Target, a DUF3969 family protein from Bacilli (possibly a single domain of it): MNNKQSLEKIILIKILGIVNALEENLITIEEAEKILFSPYTIELLKTKKVSNEVLDILILGTELEDVLSLIPDKLNDSLSEIKQLSFQLLKQKNKYEIDDKVLR

Starting minibinder: SEEERRERFEEGEEEYEEQKEKLKKKIKEVKRKLRRIEEEGGEGGSSEEEERLEEILDNLYEQLMELLRQRREFLREFMESQ

All structures and binding effects here were predicted from computer-modelled interfaces, and none was measured.

## Step 1: Q82I

The binder's C-terminal Gln82, in a loop, lay against target Lys46. Q82I was predicted to boost binding greatly, and the variant became the current lead. Ile82 touched both Glu43 and Lys46 of the target, while binder Phe9 gained contact with target Pro39 and binder Phe78 with target Glu43. Charged side chains have nonpolar stems, and isoleucine probably covered these better than glutamine, helping to seat this end of the binder.

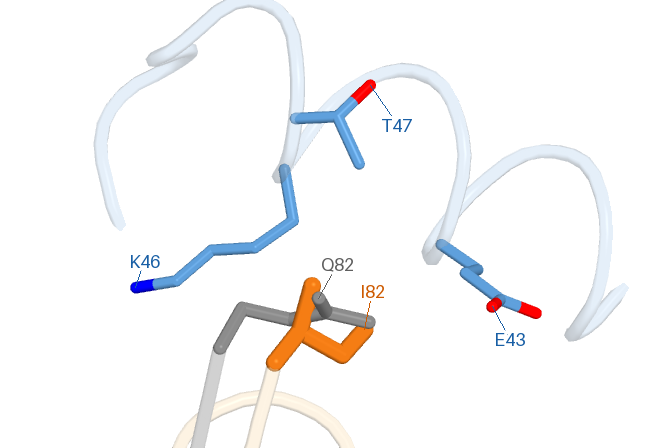
Q82I near target Glu43, Lys46 and Thr47, with the old binder laid onto the new pose; the old side chain is gray, the new one orange and the target's residues blue. Each close-up shows one of several predicted models, with close polar atoms joined by dashes; the text follows the consensus of the predictions, so the two can differ.

## Step 2: R71S

Binder Arg71, in helix 2, formed a hydrogen bond with target Thr62. Given R71S, the model expected binding far weaker than the current lead's, and the substitution was dropped. The variant could not be placed reliably on the target. Serine can also form hydrogen bonds, but it probably lacked the reach to replace arginine.

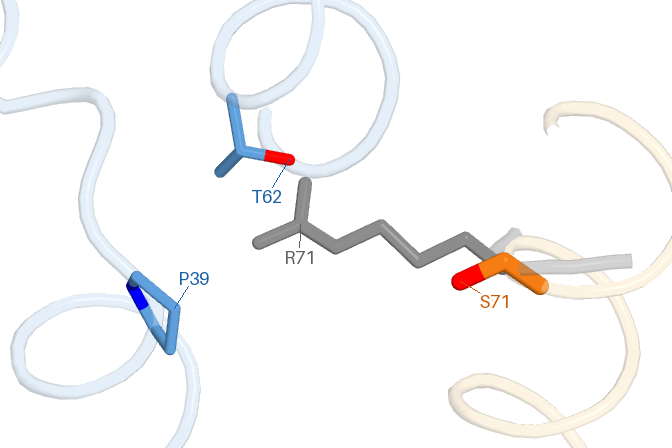
R71S with target Pro39 and Thr62.

## Step 3: L68V

Binder Leu68, in helix 2, only grazed target Glu63, Asp66 and Val67. In the predictions, L68V was a large setback and was not kept. Val68 rested against target Glu63 and Asp66, but binder Tyr61 and Leu64 lost target Ile71, and binder Arg72 lost target Ile59. Valine is shorter and less suited to helices, so it may have shifted how helix 2 sat along the target.

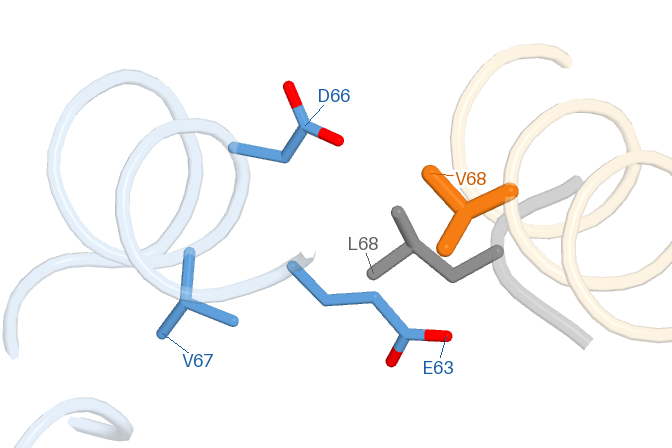
L68V with target Glu63, Asp66 and Val67.

## Step 4: K20H

Binder Lys20, in helix 1, lay along target Asp66 and Leu70 and formed a salt bridge with that aspartate. K20H sharply weakened predicted binding and was discarded. No dependable binding geometry emerged. Histidine is shorter and mostly uncharged at neutral pH, so it probably replaced neither lysine's charge nor its flexible nonpolar stem.

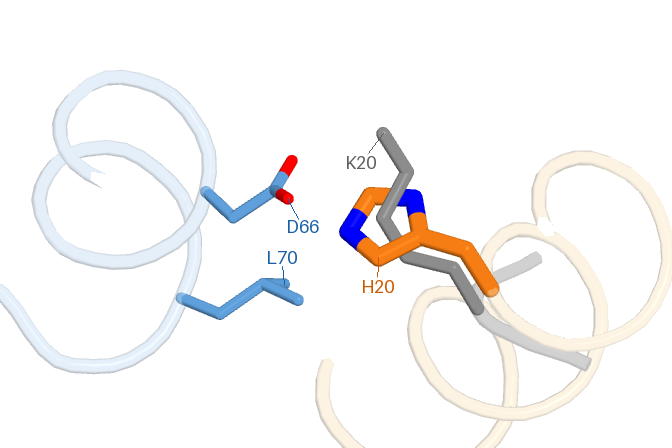
K20H with target Asp66 and Leu70.

## Step 5: L75V

Binder Leu75, in helix 2, sat against target Ile59. The computed outcome of L75V for target engagement was a loss, so leucine stayed. Val75 still touched target Ile59, binder Met79 picked up target Asn52, and binder Glu17 came close to the like-charged target Asp66. A looser fit from the smaller side chain, together with that repulsion, could account for the decline.

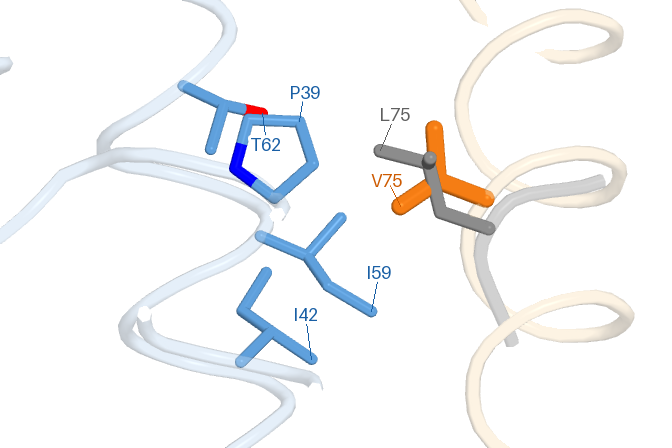
L75V with target Pro39, Ile42, Ile59 and Thr62.

## Step 6: M79E/I82K

Binder Met79, in helix 2, contacted target Ile42 and Leu55, and binder Ile82 contacted target Glu43 and Lys46. After M79E/I82K, the binder was predicted to hold on far more loosely than the current lead, and neither substitution was kept. The model found no trustworthy placement for it. Glutamate would put a charge against a hydrophobic patch, and lysine could be repelled by target Lys46, but the blame could not be divided between them.

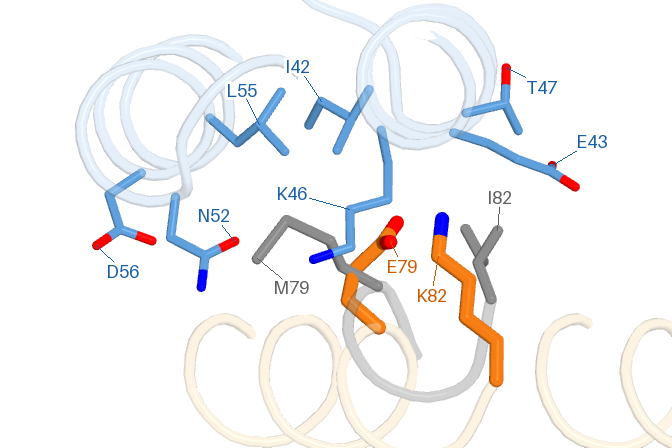
M79E/I82K near target Ile42, Glu43, Lys46, Thr47, Asn52, Leu55 and Asp56, with the variant laid onto the earlier design's pose.

## Step 7: F9N/Y61F

Binder Phe9, in helix 1, touched target Pro39, and binder Tyr61, in helix 2, touched target Ile71. F9N/Y61F reduced predicted binding and was set aside. Asn9 made no lasting contact, Phe61 kept target Ile71, and binder Met79 traded target Leu55 for Glu43. Aromatic rings stack well on proline, so losing the ring at position 9 was a plausible cause, though the missing hydroxyl at position 61 may also have mattered.

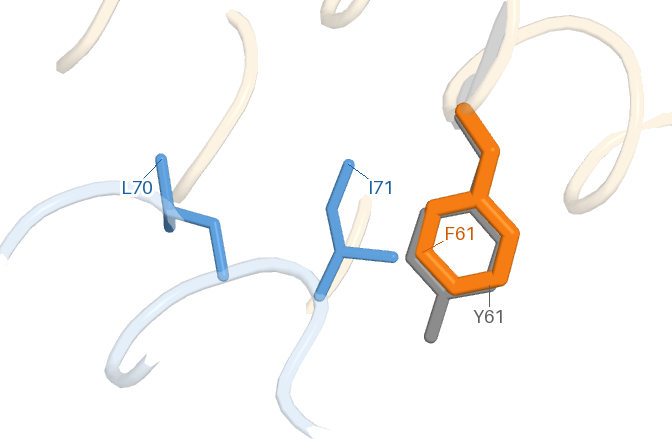
Y61F with target Leu70 and Ile71.

## Step 8: Y16F

Binder Tyr16, in helix 1, leaned on target Asp66 and formed a hydrogen bond with it. Given Y16F, the model expected diminished binding, so tyrosine was retained. Phe16 had no stable contact with the target. Since only the hydroxyl had been removed, its bond to the carboxylate was probably what held the ring there.

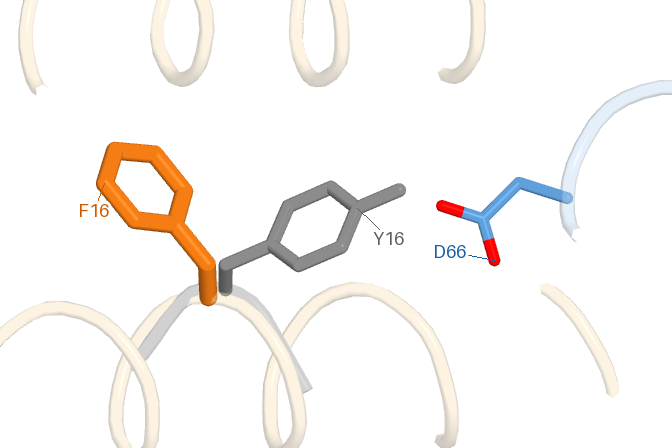
Y16F with target Asp66.

## Step 9: F9V/F78K

Binder Phe9 rested on target Pro39, and binder Phe78, in helix 2, on target Glu43. F9V/F78K amounted to a major predicted setback and was not carried forward. Neither new residue kept a consistent contact, even though lysine could in principle pair with glutamate. This region seemed to favor broad aromatic surfaces, but the cost of each substitution alone remained unknown.

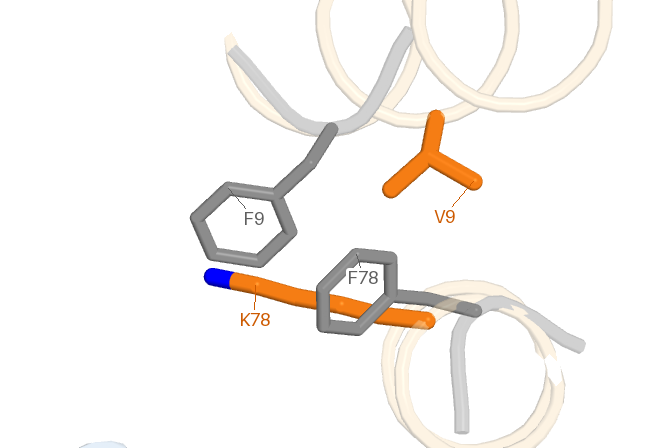
F9V/F78K, with the old binder laid onto the new pose and no target residue close enough to draw.

## Step 10: F9Y/K28Q

Binder Phe9 contacted target Pro39, while binder Lys28, also in helix 1, had no regular partner on the target. F9Y/K28Q improved predicted binding, and this variant became the current lead. Tyr9 stayed on target Pro39, and Gln28 remained out of contact. Keeping the ring fitted the pattern of steps 7 and 9, but the contacts did not explain the gain, and neither substitution could be credited alone.

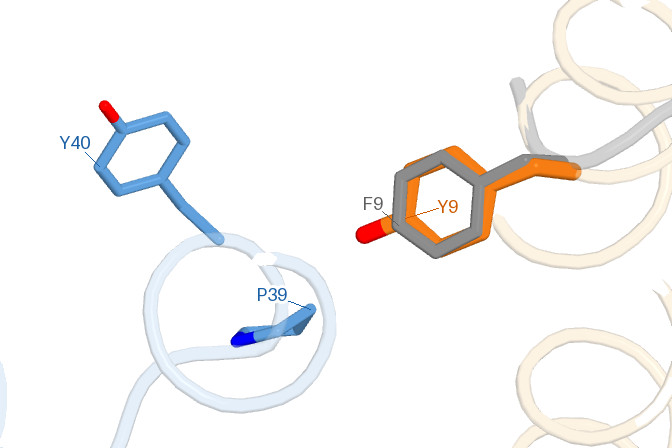
F9Y with target Pro39 and Tyr40.

## Step 11: L64F

Binder Leu64, in helix 2, lay against target Leu70 and Ile71. The modelled outcome of L64F was an improvement, and it was carried forward in the current lead. Phe64 kept both contacts and extended to target Asp66 and Val67. Binder Lys24 also gained a hydrogen bond to target Ser69, binder Ile27 reached target Leu70, and binder Arg72 settled against target Glu63. The larger ring probably filled this mostly hydrophobic patch more completely, letting its neighbors sit closer.

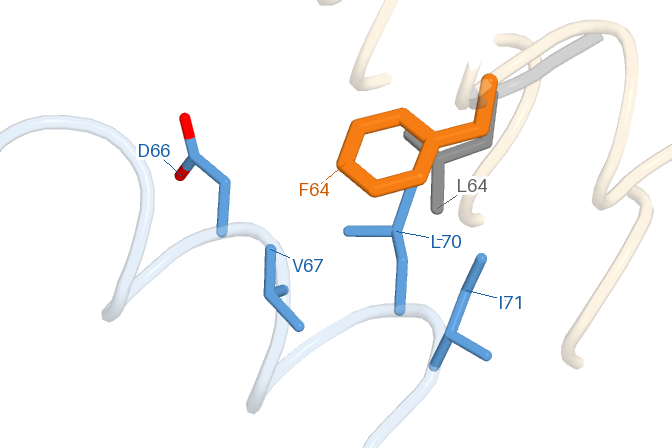
L64F with target Asp66, Val67, Leu70 and Ile71.

## Step 12: K24Y

Binder Lys24, in helix 1, formed a hydrogen bond with target Ser69 and touched target Leu70. After K24Y, the binder was expected to hold on about as tightly as the current lead, which stayed in place. Tyr24 kept the leucine contact without the hydrogen bond, and binder Met65 gained target Ile71. Either that bond was worth little or the nonpolar contacts made up for it.

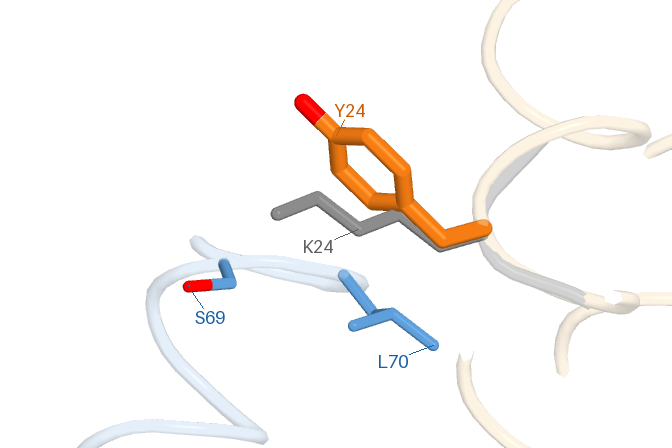
K24Y with target Ser69 and Leu70.

## Step 13: Q70V

Binder Gln70, in helix 2, had no persistent contact with the target. Q70V left predicted binding essentially as it was and was not adopted. Val70 made no contact either, and binder Met79 swapped target Leu55 for Glu43. The added hydrophobic surface apparently had nothing on the target to cover.

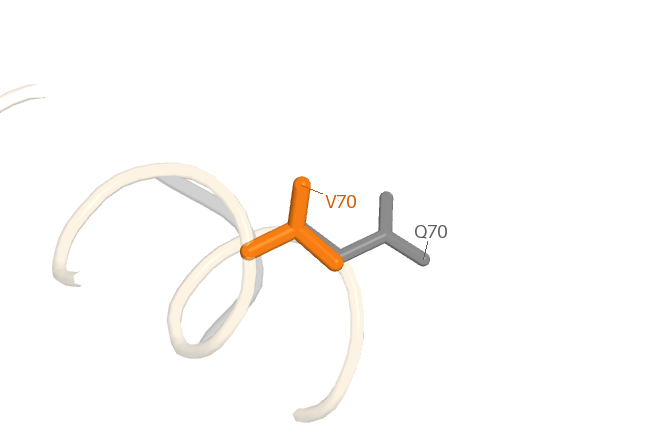
Q70V, with no target residue close enough to draw.

## Step 14: K24Y/R76Q

Binder Lys24 contacted target Ser69 and Leu70, and binder Arg76, in helix 2, formed a salt bridge with target Asp56. Given K24Y/R76Q, the model expected roughly unaltered binding, and the current lead remained. Tyr24 again kept only target Leu70, while Gln76 formed a hydrogen bond with target Asp56. Since K24Y alone had been neutral, an uncharged donor seemed to serve about as well as arginine at position 76.

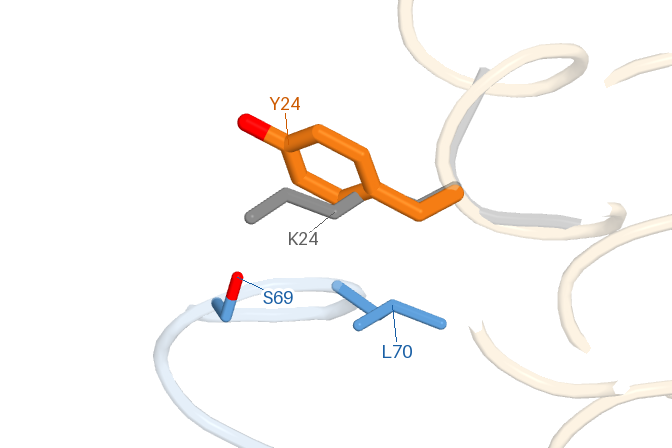
K24Y with target Ser69 and Leu70.

## Step 15: E21H

Binder Glu21, in helix 1, did not consistently touch the target. E21H came out as a neutral change in the predictions and was not kept. His21 also found no partner, which suggested that the charge at this position mattered little to the interface.

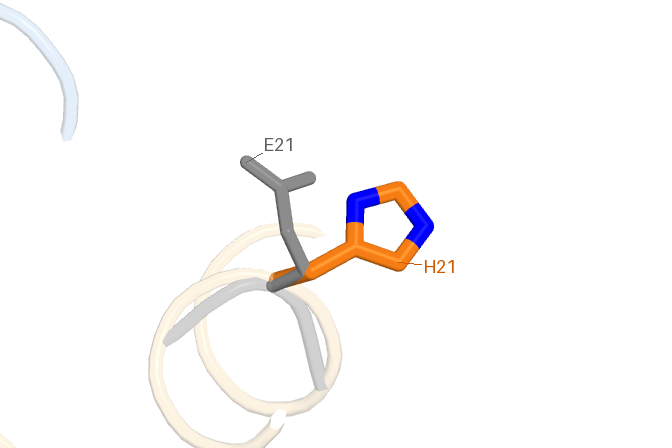
E21H, with no target residue close enough to draw.

## Step 16: E11A

Binder Glu11, in helix 1, made no sustained target contact. E11A had no appreciable effect on predicted binding, so the current lead was unchanged. Ala11 likewise stayed clear of the target. Alanine suits helices, and the substitution probably disturbed neither the fold nor the interface.

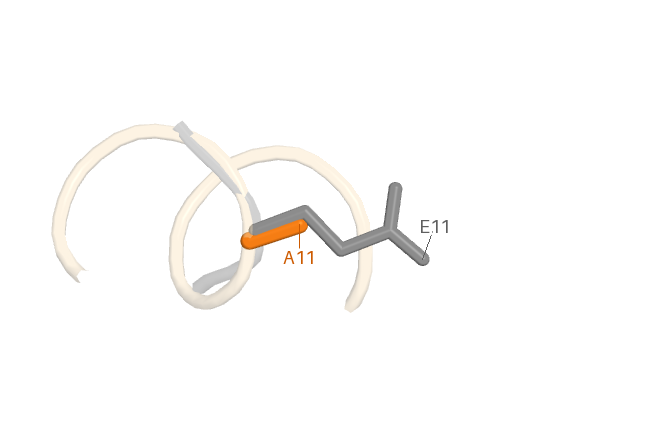
E11A, with no target residue close enough to draw.

## Step 17: K24Y/E62N

Binder Lys24 engaged target Ser69 and Leu70, whereas binder Glu62, in helix 2, had no fixed partner on the target. The computed outcome of K24Y/E62N was no real change, and the pair was not adopted. As in step 12, Tyr24 touched target Leu70 and binder Met65 gained target Ile71. Asn62 stayed out of contact and appeared to add nothing to K24Y.

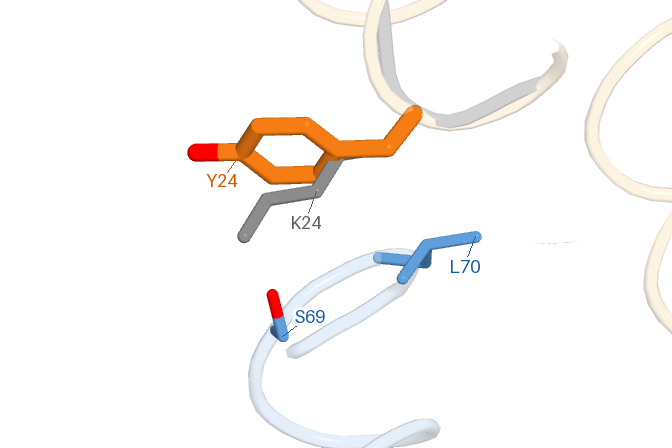
K24Y with target Ser69 and Leu70.

## Step 18: R5H

Binder Arg5, in helix 1, formed a salt bridge with target Glu43. After R5H, the predicted grip on the target was about the same as the current lead's, and arginine stayed. His5 had no lasting contact. The bridge was probably dispensable, perhaps because binder Arg6 in the current lead paired with the same glutamate.

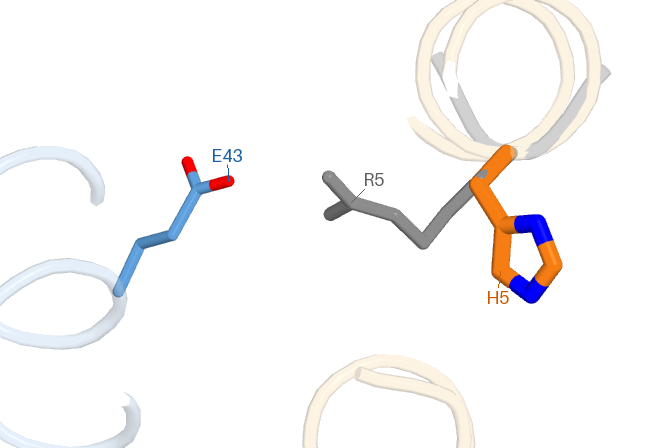
R5H with target Glu43.

## Step 19: F64D

Binder Phe64 covered target Asp66, Val67, Leu70 and Ile71. F64D cut predicted binding heavily and was rejected. Asp64 touched only target Leu70 and Ile71. Binder Met65 gained target Ile71, but binder Lys24 lost its hydrogen bond to target Ser69, binder Ile27 lost target Leu70, and binder Leu68 lost target Glu63. A small charged side chain probably left the hydrophobic patch underfilled and may have been repelled by target Asp66.

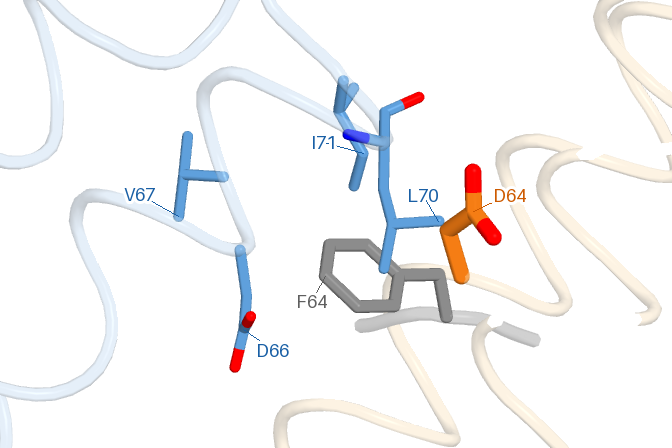
F64D with target Asp66, Val67, Leu70 and Ile71.

## The final design

The best design overall came from step 11 and carried F9Y/K28Q/L64F/Q82I. It was predicted to bind far better than the starting minibinder, with a confidently modelled interface.

Final sequence: SEEERRERYEEGEEEYEEQKEKLKKKIQEVKRKLRRIEEEGGEGGSSEEEERLEEILDNLYEQFMELLRQRREFLREFMESI

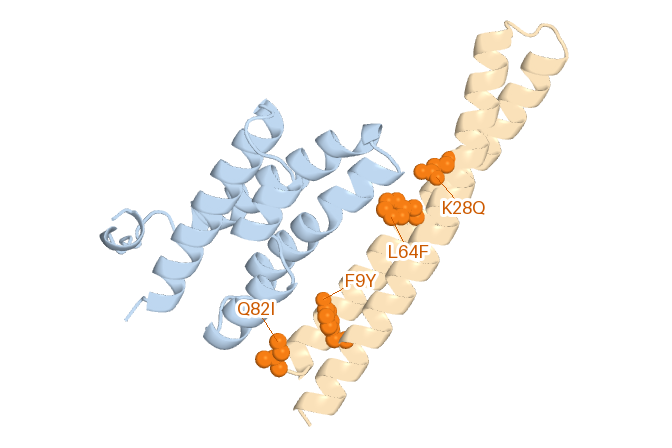
The whole final complex, with the target pale blue, the binder pale orange and the side chains that differ from the start as orange spheres.

## What the target wanted

The predictions favored ample nonpolar side chains along the target's mostly helical face. Against target Val67, Leu70 and Ile71, binder position 64 did best with phenylalanine, less well with leucine and very poorly with aspartate. Leucine beat valine at binder position 68, by target Glu63, and at 75, on target Ile59. At the other end, isoleucine beat glutamine at binder position 82, on target Glu43 and Lys46. Paired substitutions also suggested keeping an aromatic ring at binder position 9 on target Pro39, and nonpolar residues at 78 and 79 by target Glu43, Ile42 and Leu55.

The polar contacts that the predictions favored most were those of binder Tyr16 and Lys20 with target Asp66, calling for a hydroxyl and a long positive side chain, and of binder Arg71 with target Thr62, calling for a long donor. Binder positions 5, 24 and 76 tolerated the replacements tried, as did the noncontacting positions 11, 21, 62 and 70. The predictions argued against shortening the central contact residues, removing those key polar groups, or placing charges against the target's hydrophobic patches.